# Shaping a minibinder for a Methanosarcina oxidoreductase

The target is a putative thiol:disulfide oxidoreductase from Methanosarcina, involved in cytochrome c-type biogenesis.

Target sequence: MVEVTDLSQIDEALDKGPVVLKLGSKRCIPCQEQEEILTEILPIYQDKASIMLIDVNEYPEFASTFGVRVIPDTCVITVIEDGKYIYMRQDGTESSERANARFLGVVDKATLSETLGKAIEDRNHGE

The starting minibinder, 91 residues long: NKEEEELERRLKELEKELEEFFSKLFDKDGFPDPNKERNKRIFGSSIVEVLRKGEGEEYVEDYVPFLSDDEREEFRRIVEKVKKIVKELAQ

The predicted pose of the binder on its target:
Amino acid sequence: MVEVTDLSQIDEALDKGPVVLKLGSKRCIPCQEQEEILTEILPIYQDKASIMLIDVNEYPEFASTFGVRVIPDTCVITVIEDGKYIYMRQDGTESSERANARFLGVVDKATLSETLGKAIEDRNHGE
Amino acid sequence: NKEEEELERRLKELEKELEEFFSKLFDKDGFPDPNKERNKRIFGSSIVEVLRKGEGEEYVEDYVPFLSDDEREEFRRIVEKVKKIVKELAQ
């Protein structure tokens, strides 16, 4: 998993495949639980997608940029189109509005895997 | 003892107030999430646990970095009540 220190790292990762972006903090207990789940997913998808972490205490400006109100906050970014991140939803629909796609709180492995799997398929299929 | 039992009961009621607070946040801002009931319990119990231990007490606000003024005030009011009861339990 990659700790984000510069938002351009997300764009660079998106050149290779979808990104799971989790915003949280090291001391937040639900955030720790979410990281455990992401750690379980990582070996399954590491060749096809990136899992990236933002620490909202170290980078409050990044949390503000993404409109984060409660942590953990997790989204699946499929691709960049026209300078915008395109987010995947669990049901397979996409949105350019993060608020319509982000998961608040601890999201389980099945939900994340389903959502990420759809993003990977969408990239491979050419949309 | 009876006094400690009453304080523990009040603390459990405040834990439920936290659950309700997070339930409202998740309903307001969340995409439908099948884990909502589990999440409100995780958030309620973990905040109370942190406050009971005193470890990282100042970090409970990290859970909610960008609340509205009204939401922040409500959250802080519940947290202060929990802190007061924890202090009374510690003597």

The site spans the target's Arg27 to Glu33, a loop from Val68 to Pro72, and the stretches around Arg89 and from Ala99 to Asp108. All structures and outcomes here come from computer models, with no experimental test behind them. Each step makes one mutation in the parent sequence, the best design so far.

## The binder's second helix

Does changing arginine 38 to glutamate reduce the binder's affinity? Yes, the predicted loss is large. Arg38 forms a salt bridge with target Glu33, and the variant has no reliable placement. Reversing the charge probably turns attraction into repulsion.

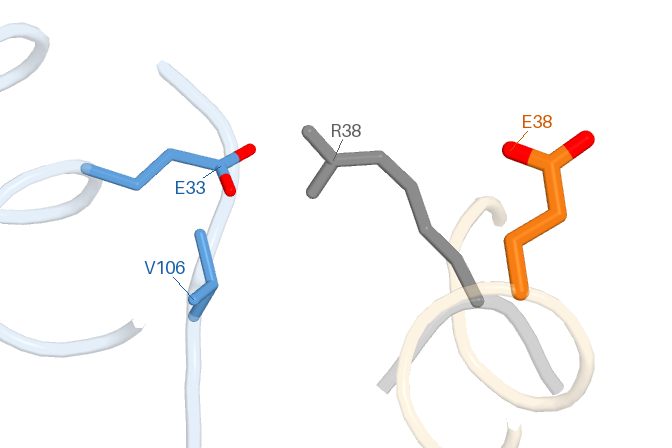
Arginine 38 to glutamate, overlaid on the parent's pose, with the old side chain gray, the new one orange and target Glu33 and Val106 blue. These views use one predicted model apiece and draw its polar contacts as dashes; a bond that most other predictions lack is treated as absent in the text.

Does the asparagine 39 to tyrosine variant lose or gain affinity? It is predicted to lose a great deal. Asn39 lies against target Gly105 and Val106, hydrogen bonding to the latter's backbone. With tyrosine the binding mode becomes uncertain, suggesting that a bulky ring cannot replace this compact amide.

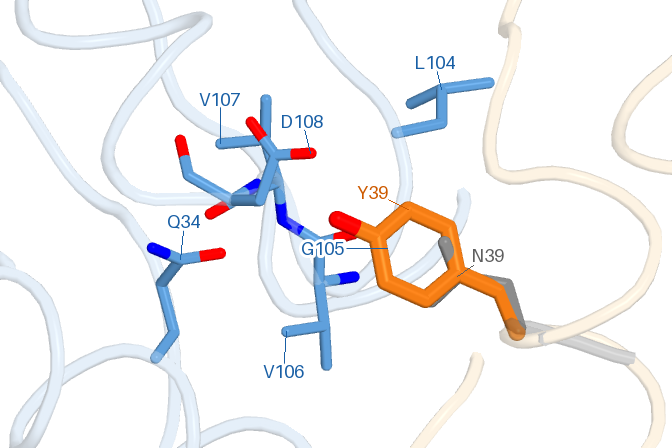
Asparagine 39 to tyrosine, overlaid on the parent's pose near target Gly105 and Val106.

## Around the target's Arg69

How is binding affected by valine 64 to tyrosine? Very negatively, in the model. Binder Val64 only grazes target Arg69 and Val70, yet the variant finds no convincing position. Even a lightly engaged residue may have little room to grow.

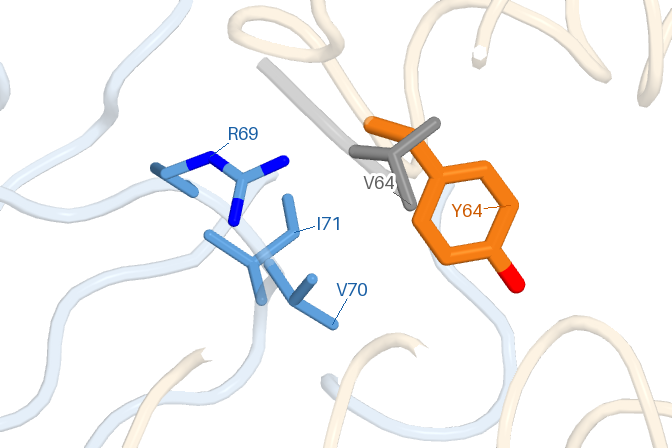
Valine 64 to tyrosine beside target Arg69, Val70 and Ile71.

Which binds more tightly, the aspartate 29 to asparagine variant or its parent? Neither; the predictions look equivalent, so the parent stays. Binder Asp29 has a salt bridge with target Arg69, which asparagine replaces with a hydrogen bond. A neutral partner of similar shape seems sufficient.

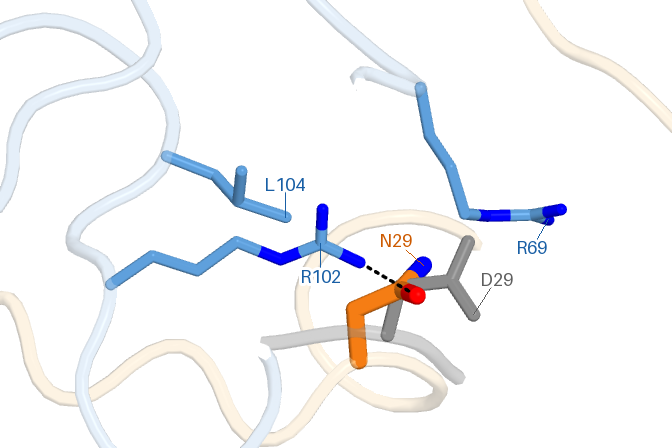
Aspartate 29 to asparagine with target Arg69, Arg102 and Leu104.

Would you expect leucine 67 to isoleucine to help the binder engage the target? Yes, it is predicted to help, and Ile67 joins the parent sequence. Both side chains merely brush target Arg69, so the contacts do not explain the gain. Isoleucine branches nearer the backbone, which might steady this binder loop.

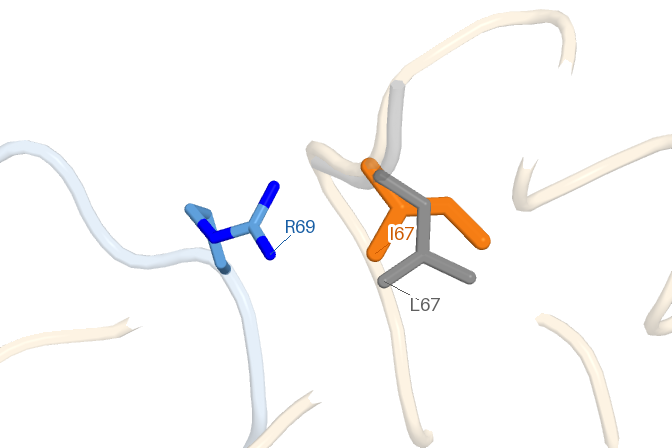
Leucine 67 to isoleucine beside target Arg69.

What is the verdict on glutamate 71 to tyrosine? Unfavorable: much weaker predicted binding. Glu71, in the binder's third helix, forms a salt bridge with target Arg69, while the variant cannot be placed with confidence. Lost charge, added bulk or both could be responsible.

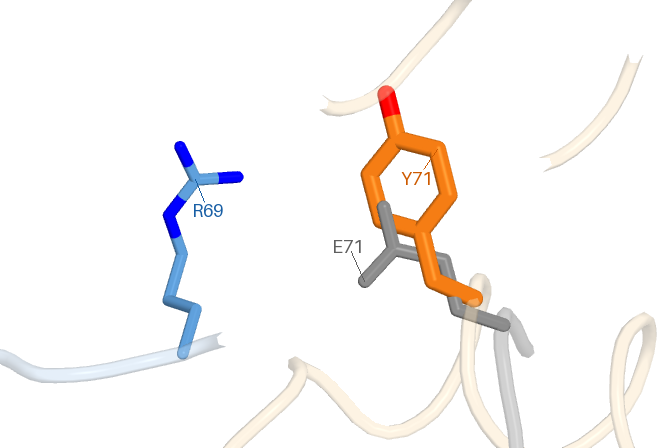
Glutamate 71 to tyrosine near target Arg69.

Does isoleucine 67 to tyrosine reduce affinity? Yes, sharply, according to the model. The light touch on target Arg69 gives way to an unsettled complex. Given how leucine and isoleucine fare, this position seems to suit an aliphatic side chain better than a large polar ring.

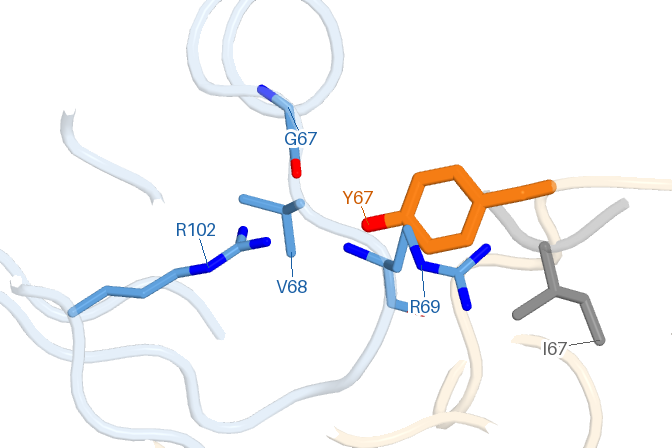
Isoleucine 67 to tyrosine, overlaid on the parent's pose near target Val68 and Arg69.

## Facing the target's Val106 and Val70

Is affinity lost or gained with asparagine 39 to glycine? Much of it is lost, the model predicts. Asn39 touches target Gly105 and bonds to the Val106 backbone, whereas glycine keeps no lasting contact. Since both enlarging and removing the side chain hurt, the amide's size and hydrogen bonding probably matter together.

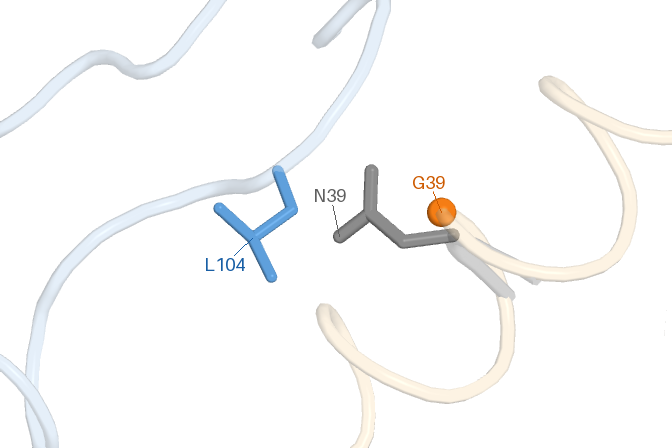
Asparagine 39 to glycine near target Leu104, with the parent overlaid on the new pose.

How does valine 64 to glutamate affect binding? The computed effect is strongly negative. Valine's slight contact with target Arg69 and Val70 is replaced by no dependable arrangement, even though an acid might seem a natural partner for arginine. Taken with tyrosine, this suggests a need for something small and nonpolar.

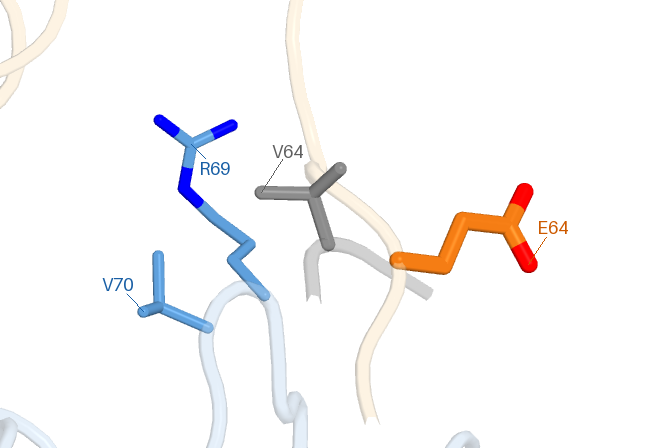
Valine 64 to glutamate, overlaid on the parent's pose near target Arg69 and Val70.

## The binder's first helix and adjoining loop

With Ile67 in place, which binds more tightly, the aspartate 29 to asparagine variant or the parent? Again they are predicted to be about equal, and Asp29 stays. It now forms salt bridges with target Arg69 and Arg102. Asparagine hydrogen bonds to Arg69 and rests against it and Leu104, perhaps compensating for the missing charge.

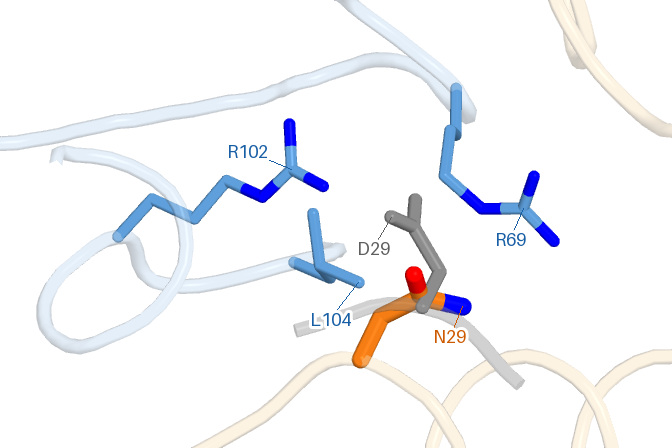
Aspartate 29 to asparagine in the Ile67 background, with target Arg69, Arg102 and Leu104.

Should aspartate 33 to glutamate help engagement? No, predicted engagement is essentially unaffected, and the parent is kept. Binder Asp33 skims target Leu104. The longer glutamate also reaches Val106 and Val107, but apparently too faintly to matter.

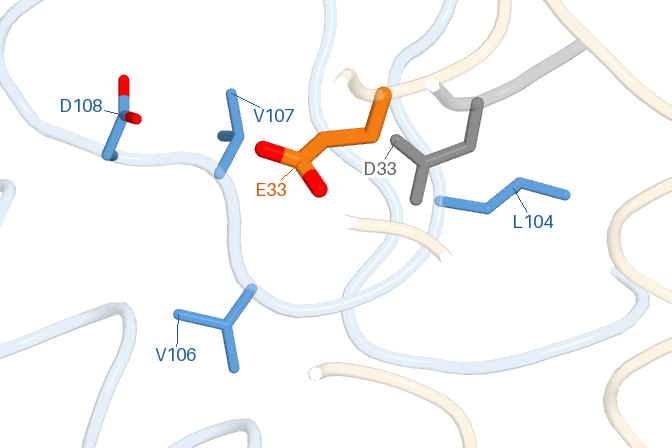
Aspartate 33 to glutamate near target Leu104, Val106 and Val107.

How does leucine 25 to lysine fare? Unfavorably, with weaker predicted binding. Binder Leu25 has only glancing contact with target Arg69 and Val70. Lysine settles against Val70, and binder Phe66 gains contact with Arg69, but more contact need not be better. A positive charge near that arginine may cost more than the packing repays.

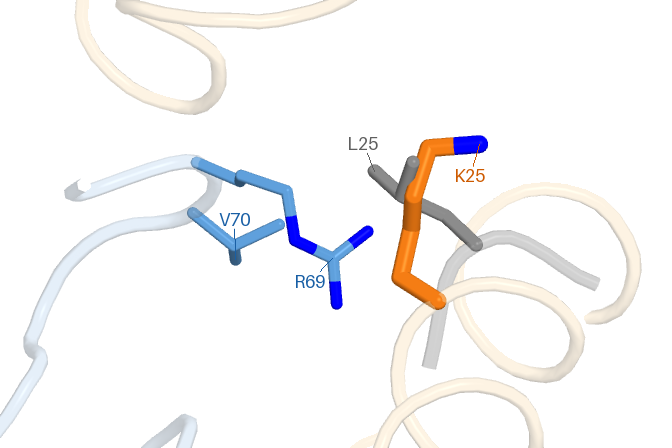
Leucine 25 to lysine beside target Arg69 and Val70.

Does phenylalanine 31 to tryptophan reduce affinity? No, it greatly raises the predicted affinity, and Trp31 enters the parent sequence. In the preceding parent, Phe31 only skirts target Arg89 and Ala99 through Arg102. Tryptophan nestles against Arg89, Gln90, Asp91 and Phe103, hydrogen bonds to Gln90, and pairs its backbone with that of Arg102. Its larger ring, which carries an NH donor, plausibly suits this partly polar surface.

The effects spread: binder Leu25 gains a backbone hydrogen bond to target Arg69, Phe26 meets target Gly105, and Lys28 leans on Arg69. Binder Glu71 loses its salt bridge with Arg69, so that pairing appears dispensable here.

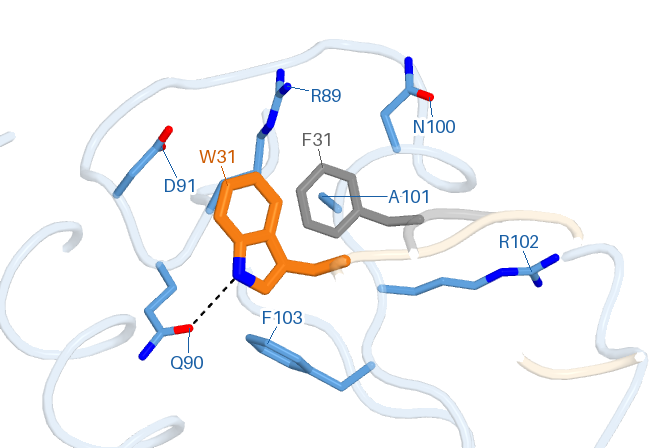
Phenylalanine 31 to tryptophan among target Arg89, Gln90, Asp91, Arg102 and Phe103.

## Near the target's Ile29 and Pro30

Does the glutamate 49 to leucine variant gain or lose affinity? It loses heavily in the prediction. Binder Glu49 has no persistent target contact, yet leucine leaves the complex poorly defined. The contacts offer no explanation.

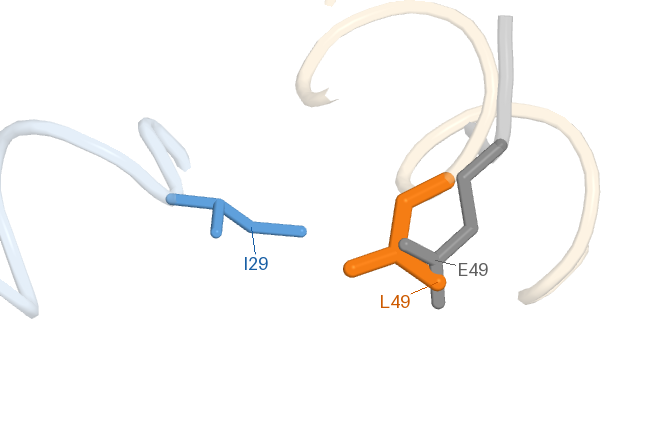
Glutamate 49 to leucine near target Ile29.

What does phenylalanine 43 to tyrosine do to binding? It weakens it greatly in the model. Both rings sit against target Pro30, Val70, Ile71 and Gly105, and tyrosine adds a hydrogen bond to the Ile71 backbone. However, the Leu25, Phe26 and Lys28 contacts that arrived with Trp31 vanish, leaving Lys28 near the like-charged target Arg69. Restoring binder Glu71's salt bridge does not make up for this. Accommodating a hydroxyl in this nonpolar patch may shift the binder.

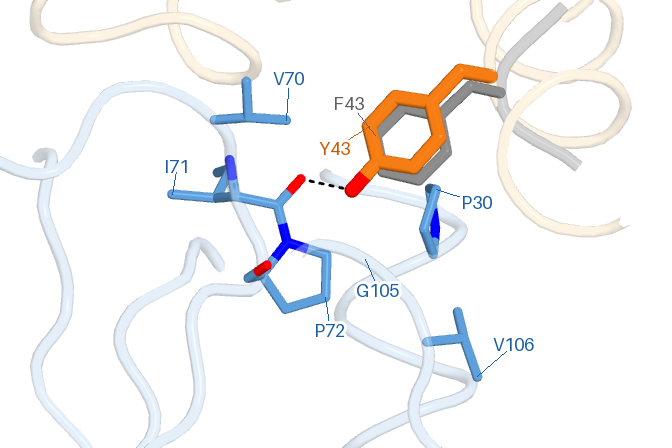
Phenylalanine 43 to tyrosine among target Pro30, Val70, Ile71 and Gly105.

## The binder's loops

Which binds more tightly, the proline 65 to leucine variant or the parent? The parent, by a wide predicted margin. Binder Pro65 rests on target Val68 and Ile71, while the leucine variant has no trustworthy fit. Proline's ring restricts the backbone and probably holds this loop in shape.

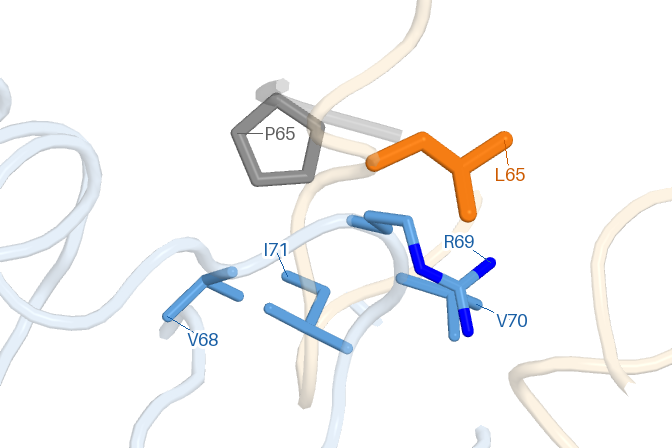
Proline 65 to leucine, overlaid on the parent's pose near target Val68 and Ile71.

Would you expect aspartate 62 to glycine to help? No, it is predicted to hinder engagement severely. Binder Asp62 makes a salt bridge with target Arg27 and a hydrogen bond with Asn57; glycine just brushes Val70 and Ile71. Binder Leu25 and Phe26 lose contacts too, suggesting that the acid helps position the whole binder.

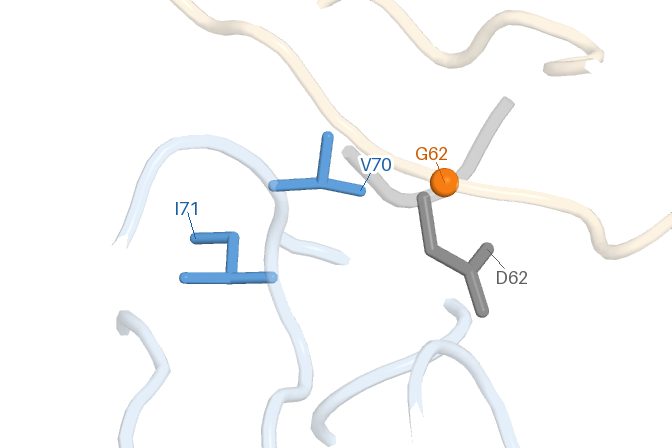
Aspartate 62 to glycine near target Val70 and Ile71, with the parent overlaid on the new pose.

What is the verdict on tyrosine 63 to serine? Unfavorable: modelled binding is far weaker. Binder Tyr63 covers target Cys28 and Pro30, hydrogen bonds to the Ile29 backbone, and pairs its own backbone with Ile71's. Serine keeps only that backbone pairing, and binder Phe22 and Phe26 come away from target Val70. Serine has a hydroxyl but evidently lacks the ring's reach and surface.

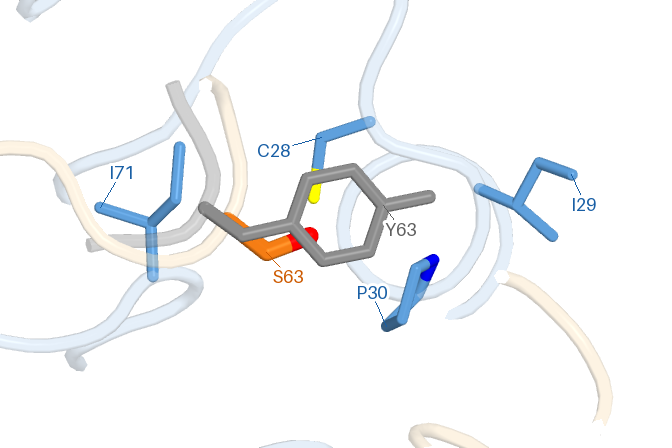
Tyrosine 63 to serine beside target Cys28, Ile29, Pro30 and Ile71.

Does aspartate 29 to tryptophan reduce affinity? Yes, the computed drop is large. Binder Asp29 bridges target Arg69 and Arg102 and touches Ala99. Tryptophan only leans on Arg69, and binder Leu25 and Phe26 lose contacts. Because asparagine is tolerated in earlier parents, bulk or lost hydrogen bonding is a likelier cause than lost charge alone.

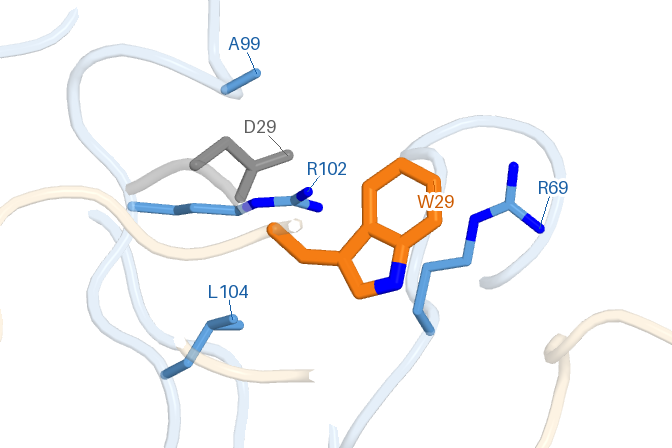
Aspartate 29 to tryptophan with target Arg69, Ala99 and Arg102.

## What this target wants

The best design carries leucine 67 to isoleucine and phenylalanine 31 to tryptophan. Its interface is confidently modelled, and its predicted binding is far stronger than the starting design's.

Final sequence: NKEEEELERRLKELEKELEEFFSKLFDKDGWPDPNKERNKRIFGSSIVEVLRKGEGEEYVEDYVPFISDDEREEFRRIVEKVKKIVKELAQ

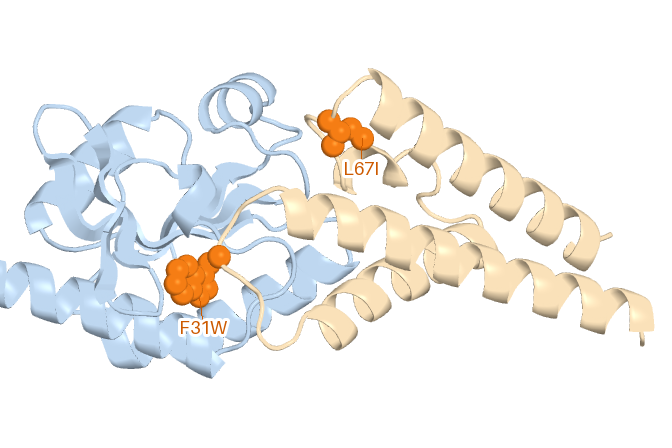
The final complex, with the target pale blue, the binder pale orange and the mutated side chains as orange spheres.

The predictions favor aromatic anchors on the binder: Trp31 against the target's Arg89 to Asp91 stretch, Phe43 in the nonpolar patch around Pro30 and Val70, and Tyr63 over Cys28. They favor compact polar partners too: Asn39 for the target backbone at Val106, Asp62 for target Arg27 and Asn57, and aspartate or possibly asparagine at position 29 for target Arg69. Along that arginine's loop, the binder does best with nonpolar Val64, rigid Pro65 and branched Ile67.

They disfavor an acid at binder positions 38 or 64, lysine at 25, leucine at 49 or 65, and large rings at 29, 39, 64, 67 or 71. Stripping back the side chains at 39, 62 or 63 is also predicted to be costly, as is a hydroxyl on Phe43, even though it brings an extra hydrogen bond.